The target is the small primase-like protein from Thermoplasmatales archaeon E-plasma.

Target sequence: MQVPVLVEGNHDVEALREIGFKGHIIKINRGLSLDIFAEKIARNFPDVIILMDFDRKGKSIKERLVILLKSYGCNINGDLWDFIMKNYNIKSVEDIPWLVRKVLSDSEFGIKNRF

Starting binder sequence: MSIKEAELELLEAMERYAKKVYKKALEELARQFDPSSPEYRRLKRRLERNMEMAEEVFMEMREVVRRQ

Here is the predicted structure of the unmutated complex.
Amino acid sequence: MQVPVLVEGNHDVEALREIGFKGHIIKINRGLSLDIFAEKIARNFPDVIILMDFDRKGKSIKERLVILLKSYGCNINGDLWDFIMKNYNIKSVEDIPWLVRKVLSDSEFGIKNRF
Amino acid sequence: MSIKEAELELLEAMERYAKKVYKKALEELARQFDPSSPEYRRLKRRLERNMEMAEEVFMEMREVVRRQ
Repeated sequence: MQVPVLVEGNHDVEALREIGFKGHIIKINRGLSLDIFAEKIARNFPDVIILMDFDRKGKSIKERLVILLKSYGCNINGDLWDFIMKNYNIKSVEDIPWLVRKVLSDSEFGIKNRF
Repeated sequence: MSIKEAELELLEAMERYAKKVYKKALEELARQFDPSSPEYRRLKRRLERNMEMAEEVFMEMREVVRRQ
């Protein structure tokens, strides 16, 4: 059973495809209440990674999703995505290709954004 | 598969993408400049330093995954 990565939208899916990520990607289904979506995920996947970040709206969605998935018995996240967001101050999965290109084009980027 | 294994897949995708971008940048540099020129050497050295920094970043990310 693959561990799915949950993303917010089509641009996030496109960014992961651009870098050649071959894992299982699931986009949040906006046609369902978050409760129903979370239950469906938990039924099929004991472990999930949430790759969402945060403008205000995305933060609220992630917080609710974490609570719901844990309540259904899912194990959530590893530390990698939290590390990336905290240390490189990016807002979204959609930014991953840009982050990689920026690191390669600006020798000071890694130093300035290592927090 | 585990969360750790899925994180490694994401990290490996990022590393492969970085190597692809780096190789493309080297090819473009060689197309635009004479390899014996001082400008080519300077720009190539800068690109090499940037890739070294990127590799340090990926090593740090790999350590995060390893520790969990």

All structures and outcomes here are computed predictions, and none has been tested experimentally.

## Variant 1

Changing binder Asn50 to Phe and Glu56 to Asp ranks far lower than the starting design. In the binder's second helix, Asn50 hydrogen bonds to the backbone of target Leu104 and Ser107, while Glu56 only grazes target Arg114. The variant has no reliable pose. Phenylalanine cannot make those bonds, a plausible cause, though the changes are not tested separately.

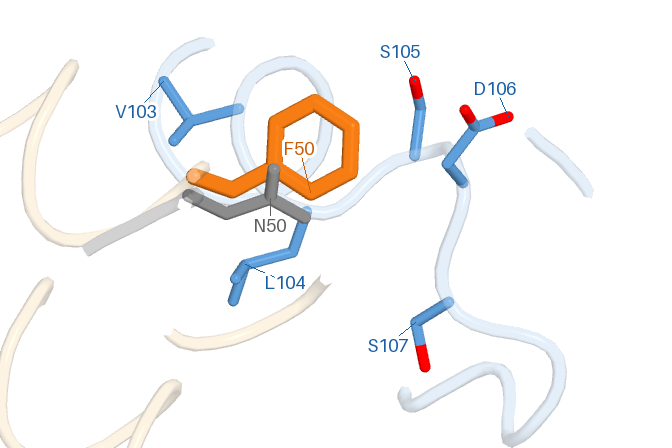
Binder Asn50 to Phe near target Leu104 and Ser107, with the old side chain gray, the new one orange and target residues blue. Here and below, any dashes link polar atoms that lie close in one sampled model; the text follows the consensus of the predictions, so the two can differ.

## Variant 2

With binder Met1 to His and Tyr17 to His, the modelled interaction gets much weaker. Met1 pairs its backbone with target Met1 and rests on target Gln2 and Val3; His1 makes only glancing contact. In the first helix, Tyr17 hydrogen bonds to target Glu18 and Arg101 and lies against Ile19, Pro97 and Val100. The shorter His17 keeps only Ile19 and Val100. Either loss could matter.

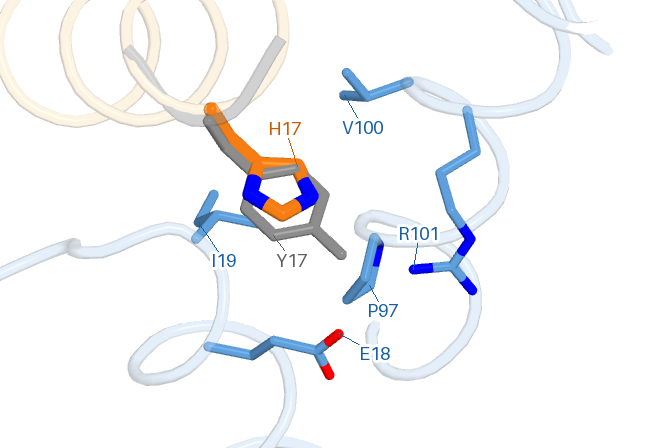
Binder Tyr17 to His among target Glu18, Ile19, Pro97, Val100 and Arg101.

## Variant 3

Binder Glu7 to Arg, together with Arg16 to Tyr, ranks far lower. Glu7 hydrogen bonds to the backbone of target Gly78, Asp79 and Leu80, whereas Arg16 merely brushes target Lys22. The variant cannot be placed with confidence. Backbone NH groups suit an acceptor such as glutamate, so the long, hydrogen-donating arginine is the likelier problem.

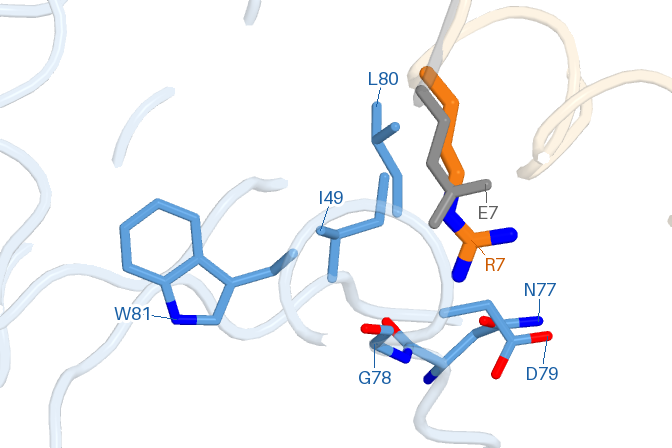
Binder Glu7 to Arg beside target Gly78, Asp79 and Leu80.

## Variant 4

The modelled interaction weakens sharply when binder Ala13 becomes Gln and Met61 becomes Ile. Ala13 sits against target Ile19 and Phe21, and Met61 lies among target Leu80, Phe83, Ile84 and Tyr88. No dependable pose emerges. Glutamine may crowd the first hydrophobic site, and the shorter, branched isoleucine may fit the second poorly.

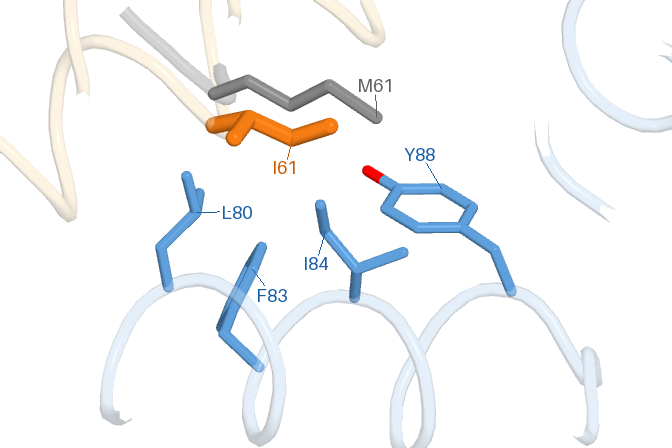
Binder Met61 to Ile with target Leu80, Phe83, Ile84 and Tyr88.

## Variant 5

Binder Ala6 to Val with Leu47 to Phe ranks about level with the starting design, and neither change is kept. Val6 retains alanine's contact with target Val3 and adds Phe21 and Ile49. Leu47 hardly meets target Leu104, while Phe47 settles on target Ile111. However, binder Met1 loses target Val3, and binder Ile3 loses target Asn75 and Ile76, perhaps offsetting the gains.

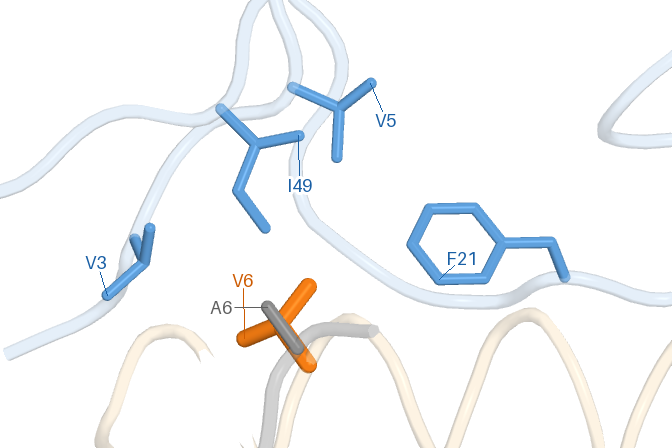
Binder Ala6 to Val near target Val3, Phe21 and Ile49.

## Variant 6

Replacing binder Met1 with Phe and Asn50 with Glu ranks lower. Phe1, like His1, loses the backbone pairing and only skims the target's first residues. Glu50 still touches target Leu104 but drops the backbone bonds to Leu104 and Ser107. Neither phenylalanine nor charged glutamate can donate a side-chain hydrogen bond, which suggests that asparagine's amide is useful here.

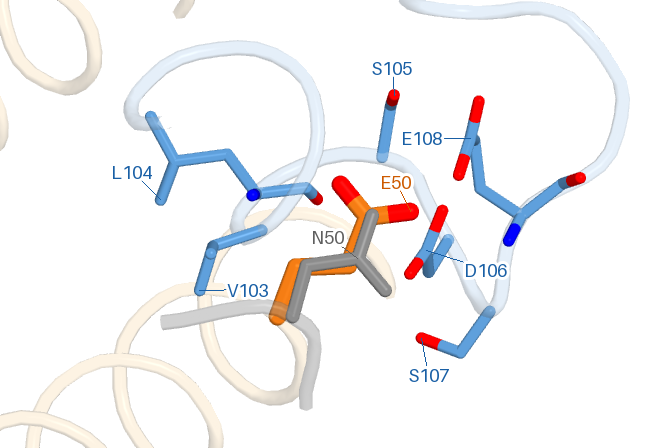
Binder Asn50 to Glu beside target Leu104 and Ser107.

## Variant 7

Binder Tyr17 to Ile and Met51 to Gln make the modelled interaction far weaker, and the pose becomes uncertain. Isoleucine lacks the hydroxyl and reach with which tyrosine engages target Glu18 and Arg101. Glutamine puts a polar group where Met51 covers target Leu104. Both replacements of Tyr17 fare badly, hinting at its importance, although each comes with another change.

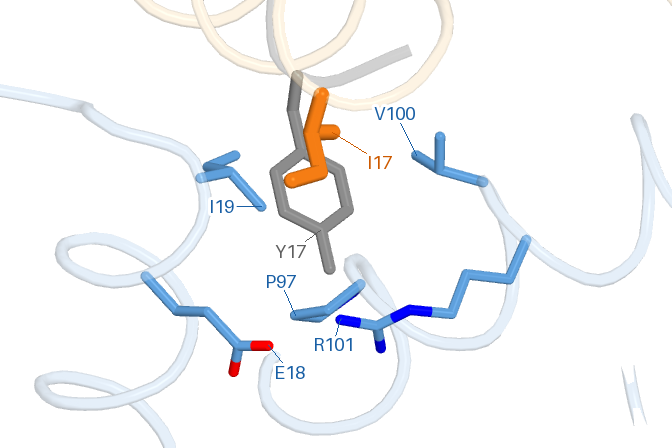
Binder Tyr17 to Ile with target Glu18, Ile19, Val100 and Arg101.

## Variant 8

The pairing of binder Ser2 to Asp and Arg16 to Lys ranks lower. Position 2 only grazes target Val3 either way, and Lys16 loses arginine's faint contact with target Lys22. Elsewhere, binder Glu7 loses its bonds to target Gly78 and Asp79, and binder Gln68 leaves Gly78. The cost may be indirect, through loosening at that target loop.

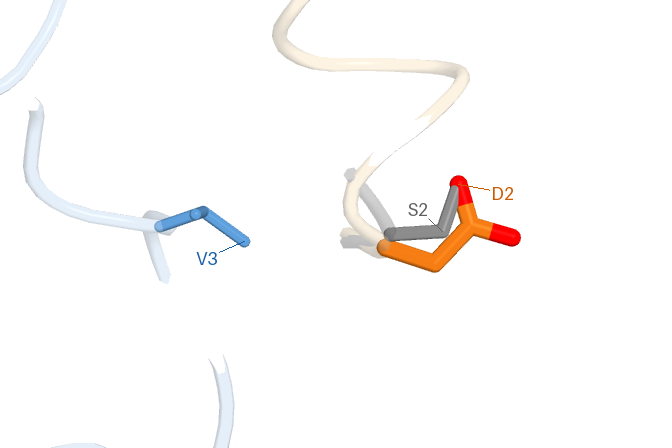
Binder Ser2 to Asp next to target Val3.

## Variant 9

On its own, binder Arg62 to Ile weakens the modelled interaction. Neither residue at this second-helix position holds a steady target contact. Binder Glu7 again loses its bonds to target Gly78 and Asp79, while new contacts appear, including binder Leu11 with target Leu80. The contacts do not explain how the change causes this shift.

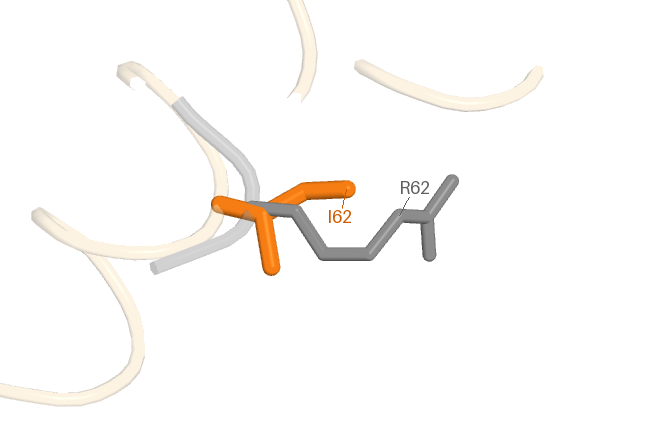
Binder Arg62 to Ile, with no target residue close enough to draw.

## Variant 10

Changing binder Ala6 to Phe and Gln68 to Arg drops the design far down the ranking. Ala6 rests on target Val3, and the terminal Gln68 touches target Gly78 and bonds to the backbone of Asp79. The variant's placement is unreliable. Since valine is tolerated at position 6, phenylalanine may simply be too large, but Arg68 could also contribute.

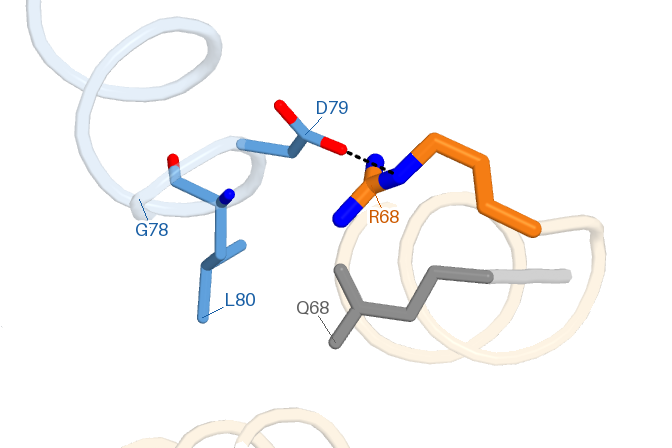
Binder Gln68 to Arg near target Gly78, Asp79 and Leu80.

## Variant 11

The single change of binder Val64 to Ile ranks lower, so the starting design remains the best design so far. Val64 lies against target Asp79 and Phe83. Ile64 keeps only Phe83, and binder Glu7 loses its bond to the Asp79 backbone. The extra carbon may push the binder away from a snug site.

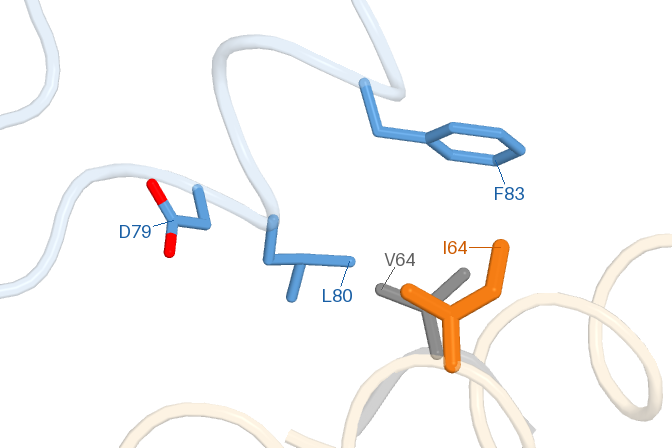
Binder Val64 to Ile beside target Asp79, Leu80 and Phe83.

## Variant 12

With binder Met1 to Gln and Ala25 to Leu, the modelled interaction gets stronger, and both changes pass into the best design so far. Gln1 keeps methionine's contacts with target Gln2 and Val3 and bonds to the Val3 backbone. A flexible chain may suit this edge better than the rings tried earlier. Ala25 has no steady contact, but Leu25 reaches from the first helix to target Leu104 and Ser105, extending the hydrophobic surface. Their separate contributions are unknown.

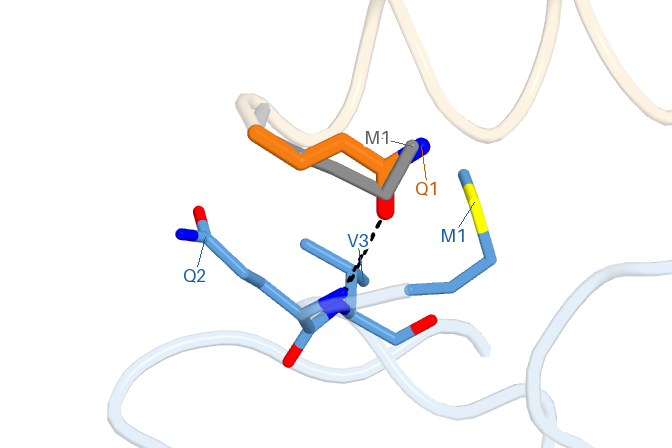
Binder Met1 to Gln with target Met1, Gln2 and Val3.

## Variant 13

Binder Ser2 to Glu and Phe33 to Leu rank below the best design so far. Ser2 grazes target Val3, and Glu2 also brushes target Met1 and Asp47. Position 33, in a binder loop, stays clear of the target. Binder Gln1 loses its hold on target Gln2 and Val3. Both acidic replacements of Ser2 accompany lower ranks, possibly through repulsion from Asp47, though neither is tested alone.

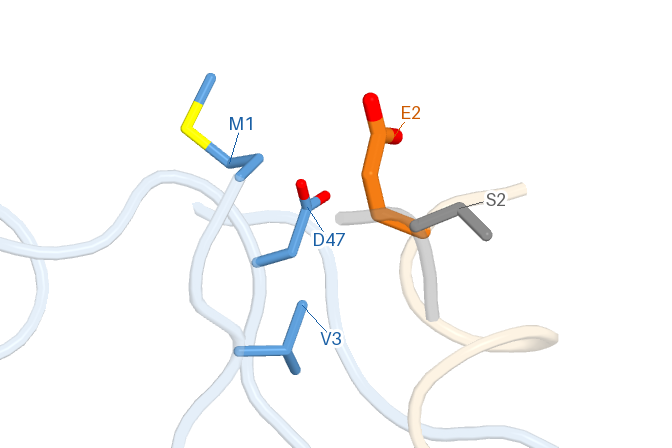
Binder Ser2 to Glu near target Met1, Val3 and Asp47.

## Variant 14

The modelled interaction is essentially unchanged by binder Glu7 to Gln and Arg42 to Glu, which are not kept. Gln7 gives up glutamate's bonds to the backbone of target Asp79 and Leu80, but still touches Leu80, reaches Ile49 and bonds to Asn77. Position 42 makes no steady contact either way. Unlike arginine, an amide of glutamate's size appears to find substitute partners.

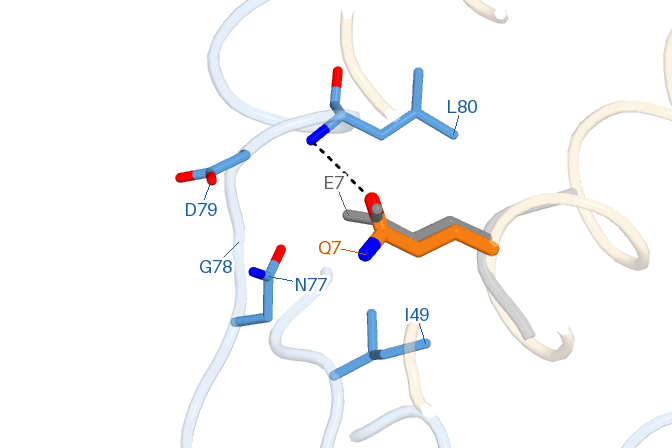
Binder Glu7 to Gln among target Ile49, Asn77, Asp79 and Leu80.

## Variant 15

Binder Leu10 to Arg with Gln32 to Glu ranks far lower. Leu10 lies on target Phe21, while Gln32 has no steady contact. The model finds no trustworthy pose. Forcing arginine's charge into a hydrophobic patch is the more probable cause.

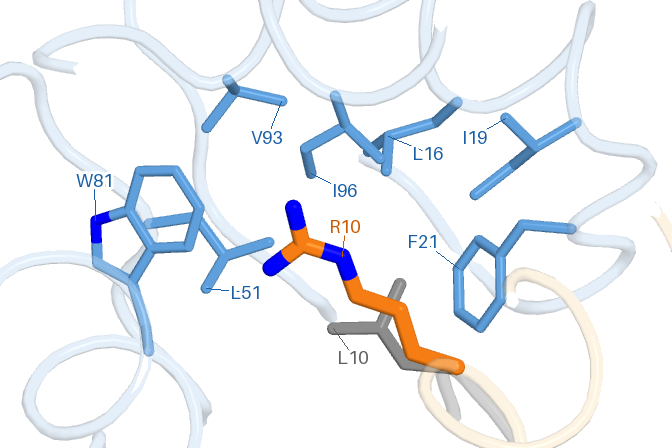
Binder Leu10 to Arg, overlaid on the earlier design's pose, near target Ile19, Phe21, Leu51 and Ile96.

## Variant 16

Changing only binder Val57 to Met strengthens the modelled interaction, giving a new best design so far. From the second helix, valine touches just target Tyr88, while methionine also reaches Leu99 and Val103. Binder Glu60 gains a hydrogen bond to Tyr88, although binder Met14 loses target Ile84 and Leu25 loses target Ser105. The longer, flexible side chain probably fills hydrophobic space that valine leaves open.

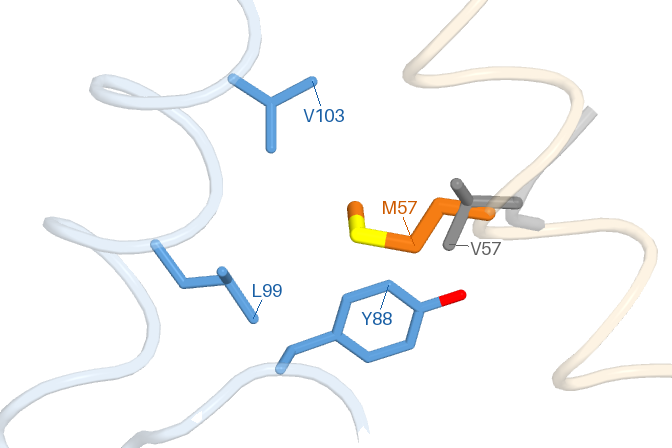
Binder Val57 to Met with target Tyr88, Leu99 and Val103.

## Variant 17

Binder Glu7 to Gln, now with Gln32 to Asn, leaves the ranking about where it is, and neither is adopted. Gln7 again trades a backbone bond to target Leu80 for a bond to Asn77 and contact with Ile49. Asn32 loses glutamine's faint touch on target Ile111 and Phe115. The repeat suggests that position 7 does not need a negative charge.

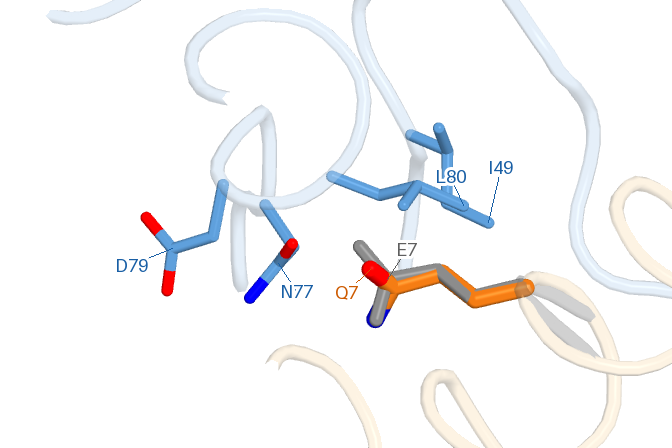
Binder Glu7 to Gln beside target Ile49, Asn77 and Leu80.

## Variant 18

Binder Gln32 to Ile makes no real difference to the modelled interaction and is not retained. Gln32 only skims target Ile111 and Phe115, and Ile32 forms no lasting contact. A hydrophobic side chain seems to add little this far out on the first helix.

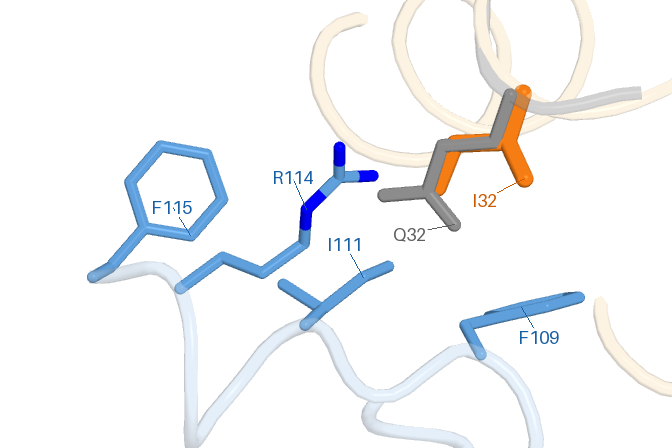
Binder Gln32 to Ile near target Ile111 and Phe115.

## Variant 19

With binder Ala13 to Phe and Val65 to Met, the design ranks far lower. Phe13 keeps alanine's contacts with target Ile19 and Phe21 and adds Gly20 and Lys22, while Met65, like valine, touches target Leu80. However, binder Gln1 loses its grip on target Gln2 and Val3, and binder Tyr17 no longer lies against target Arg101. The ring may wedge the first helix away, consistent with the poor result of the variant carrying Gln13, though neither is tested alone.

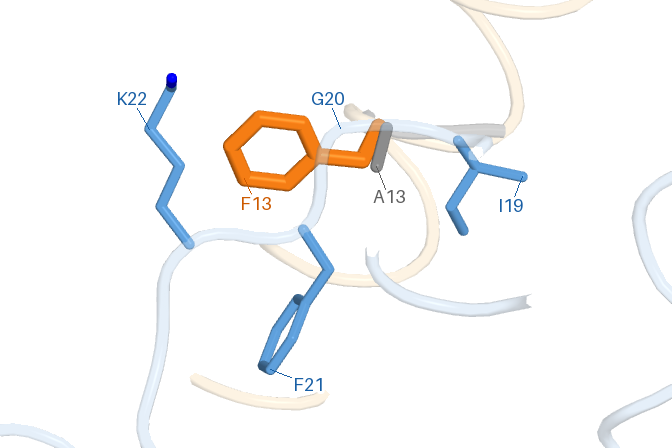
Binder Ala13 to Phe against target Ile19, Gly20, Phe21 and Lys22.

## The final design

The best design overall is variant 16, carrying Met1 to Gln, Ala25 to Leu and Val57 to Met. It ranks far higher than the start, and its interface is predicted with confidence.

Final binder sequence: QSIKEAELELLEAMERYAKKVYKKLLEELARQFDPSSPEYRRLKRRLERNMEMAEEMFMEMREVVRRQ

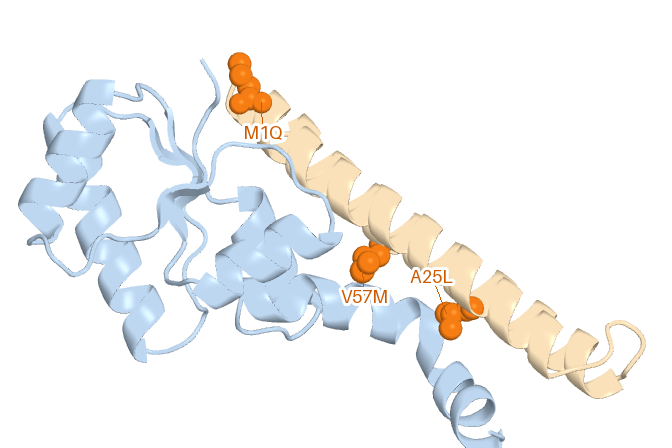
The final complex, with the target pale blue, the binder pale orange and the side chains that differ from the start as orange spheres.

## What the predictions favor

The predictions favor two helices with hydrophobic side chains sized to each site. On the first, binder Ile3 meets target Ile49, Leu10 and a small Ala13 cover target Phe21, and Val21 and Leu25 cover target Leu104. On the second, binder Met57 reaches target Tyr88, Leu99 and Val103, Met61 lies among target Leu80, Phe83 and Ile84, and a compact Val64 fits beside target Asp79. The clearest single gain comes from lengthening position 57.

Polar groups are favored where they have partners: binder Tyr17 with target Glu18 and Arg101, binder Asn50 with target Ser107, and binder Glu7 or Gln7 with the target loop around Asn77 to Leu80. A flexible binder Gln1 suits the target's first residues.

The predictions disfavor isoleucine at binder positions 62 and 64. Less certainly, because the evidence comes from paired changes, they argue against rings at 1 and 6, acids at 2, arginine at 7 or 10, larger residues at 13, and replacing Tyr17, Asn50 or Met61. Added contacts seem to help only when the existing anchors stay in place.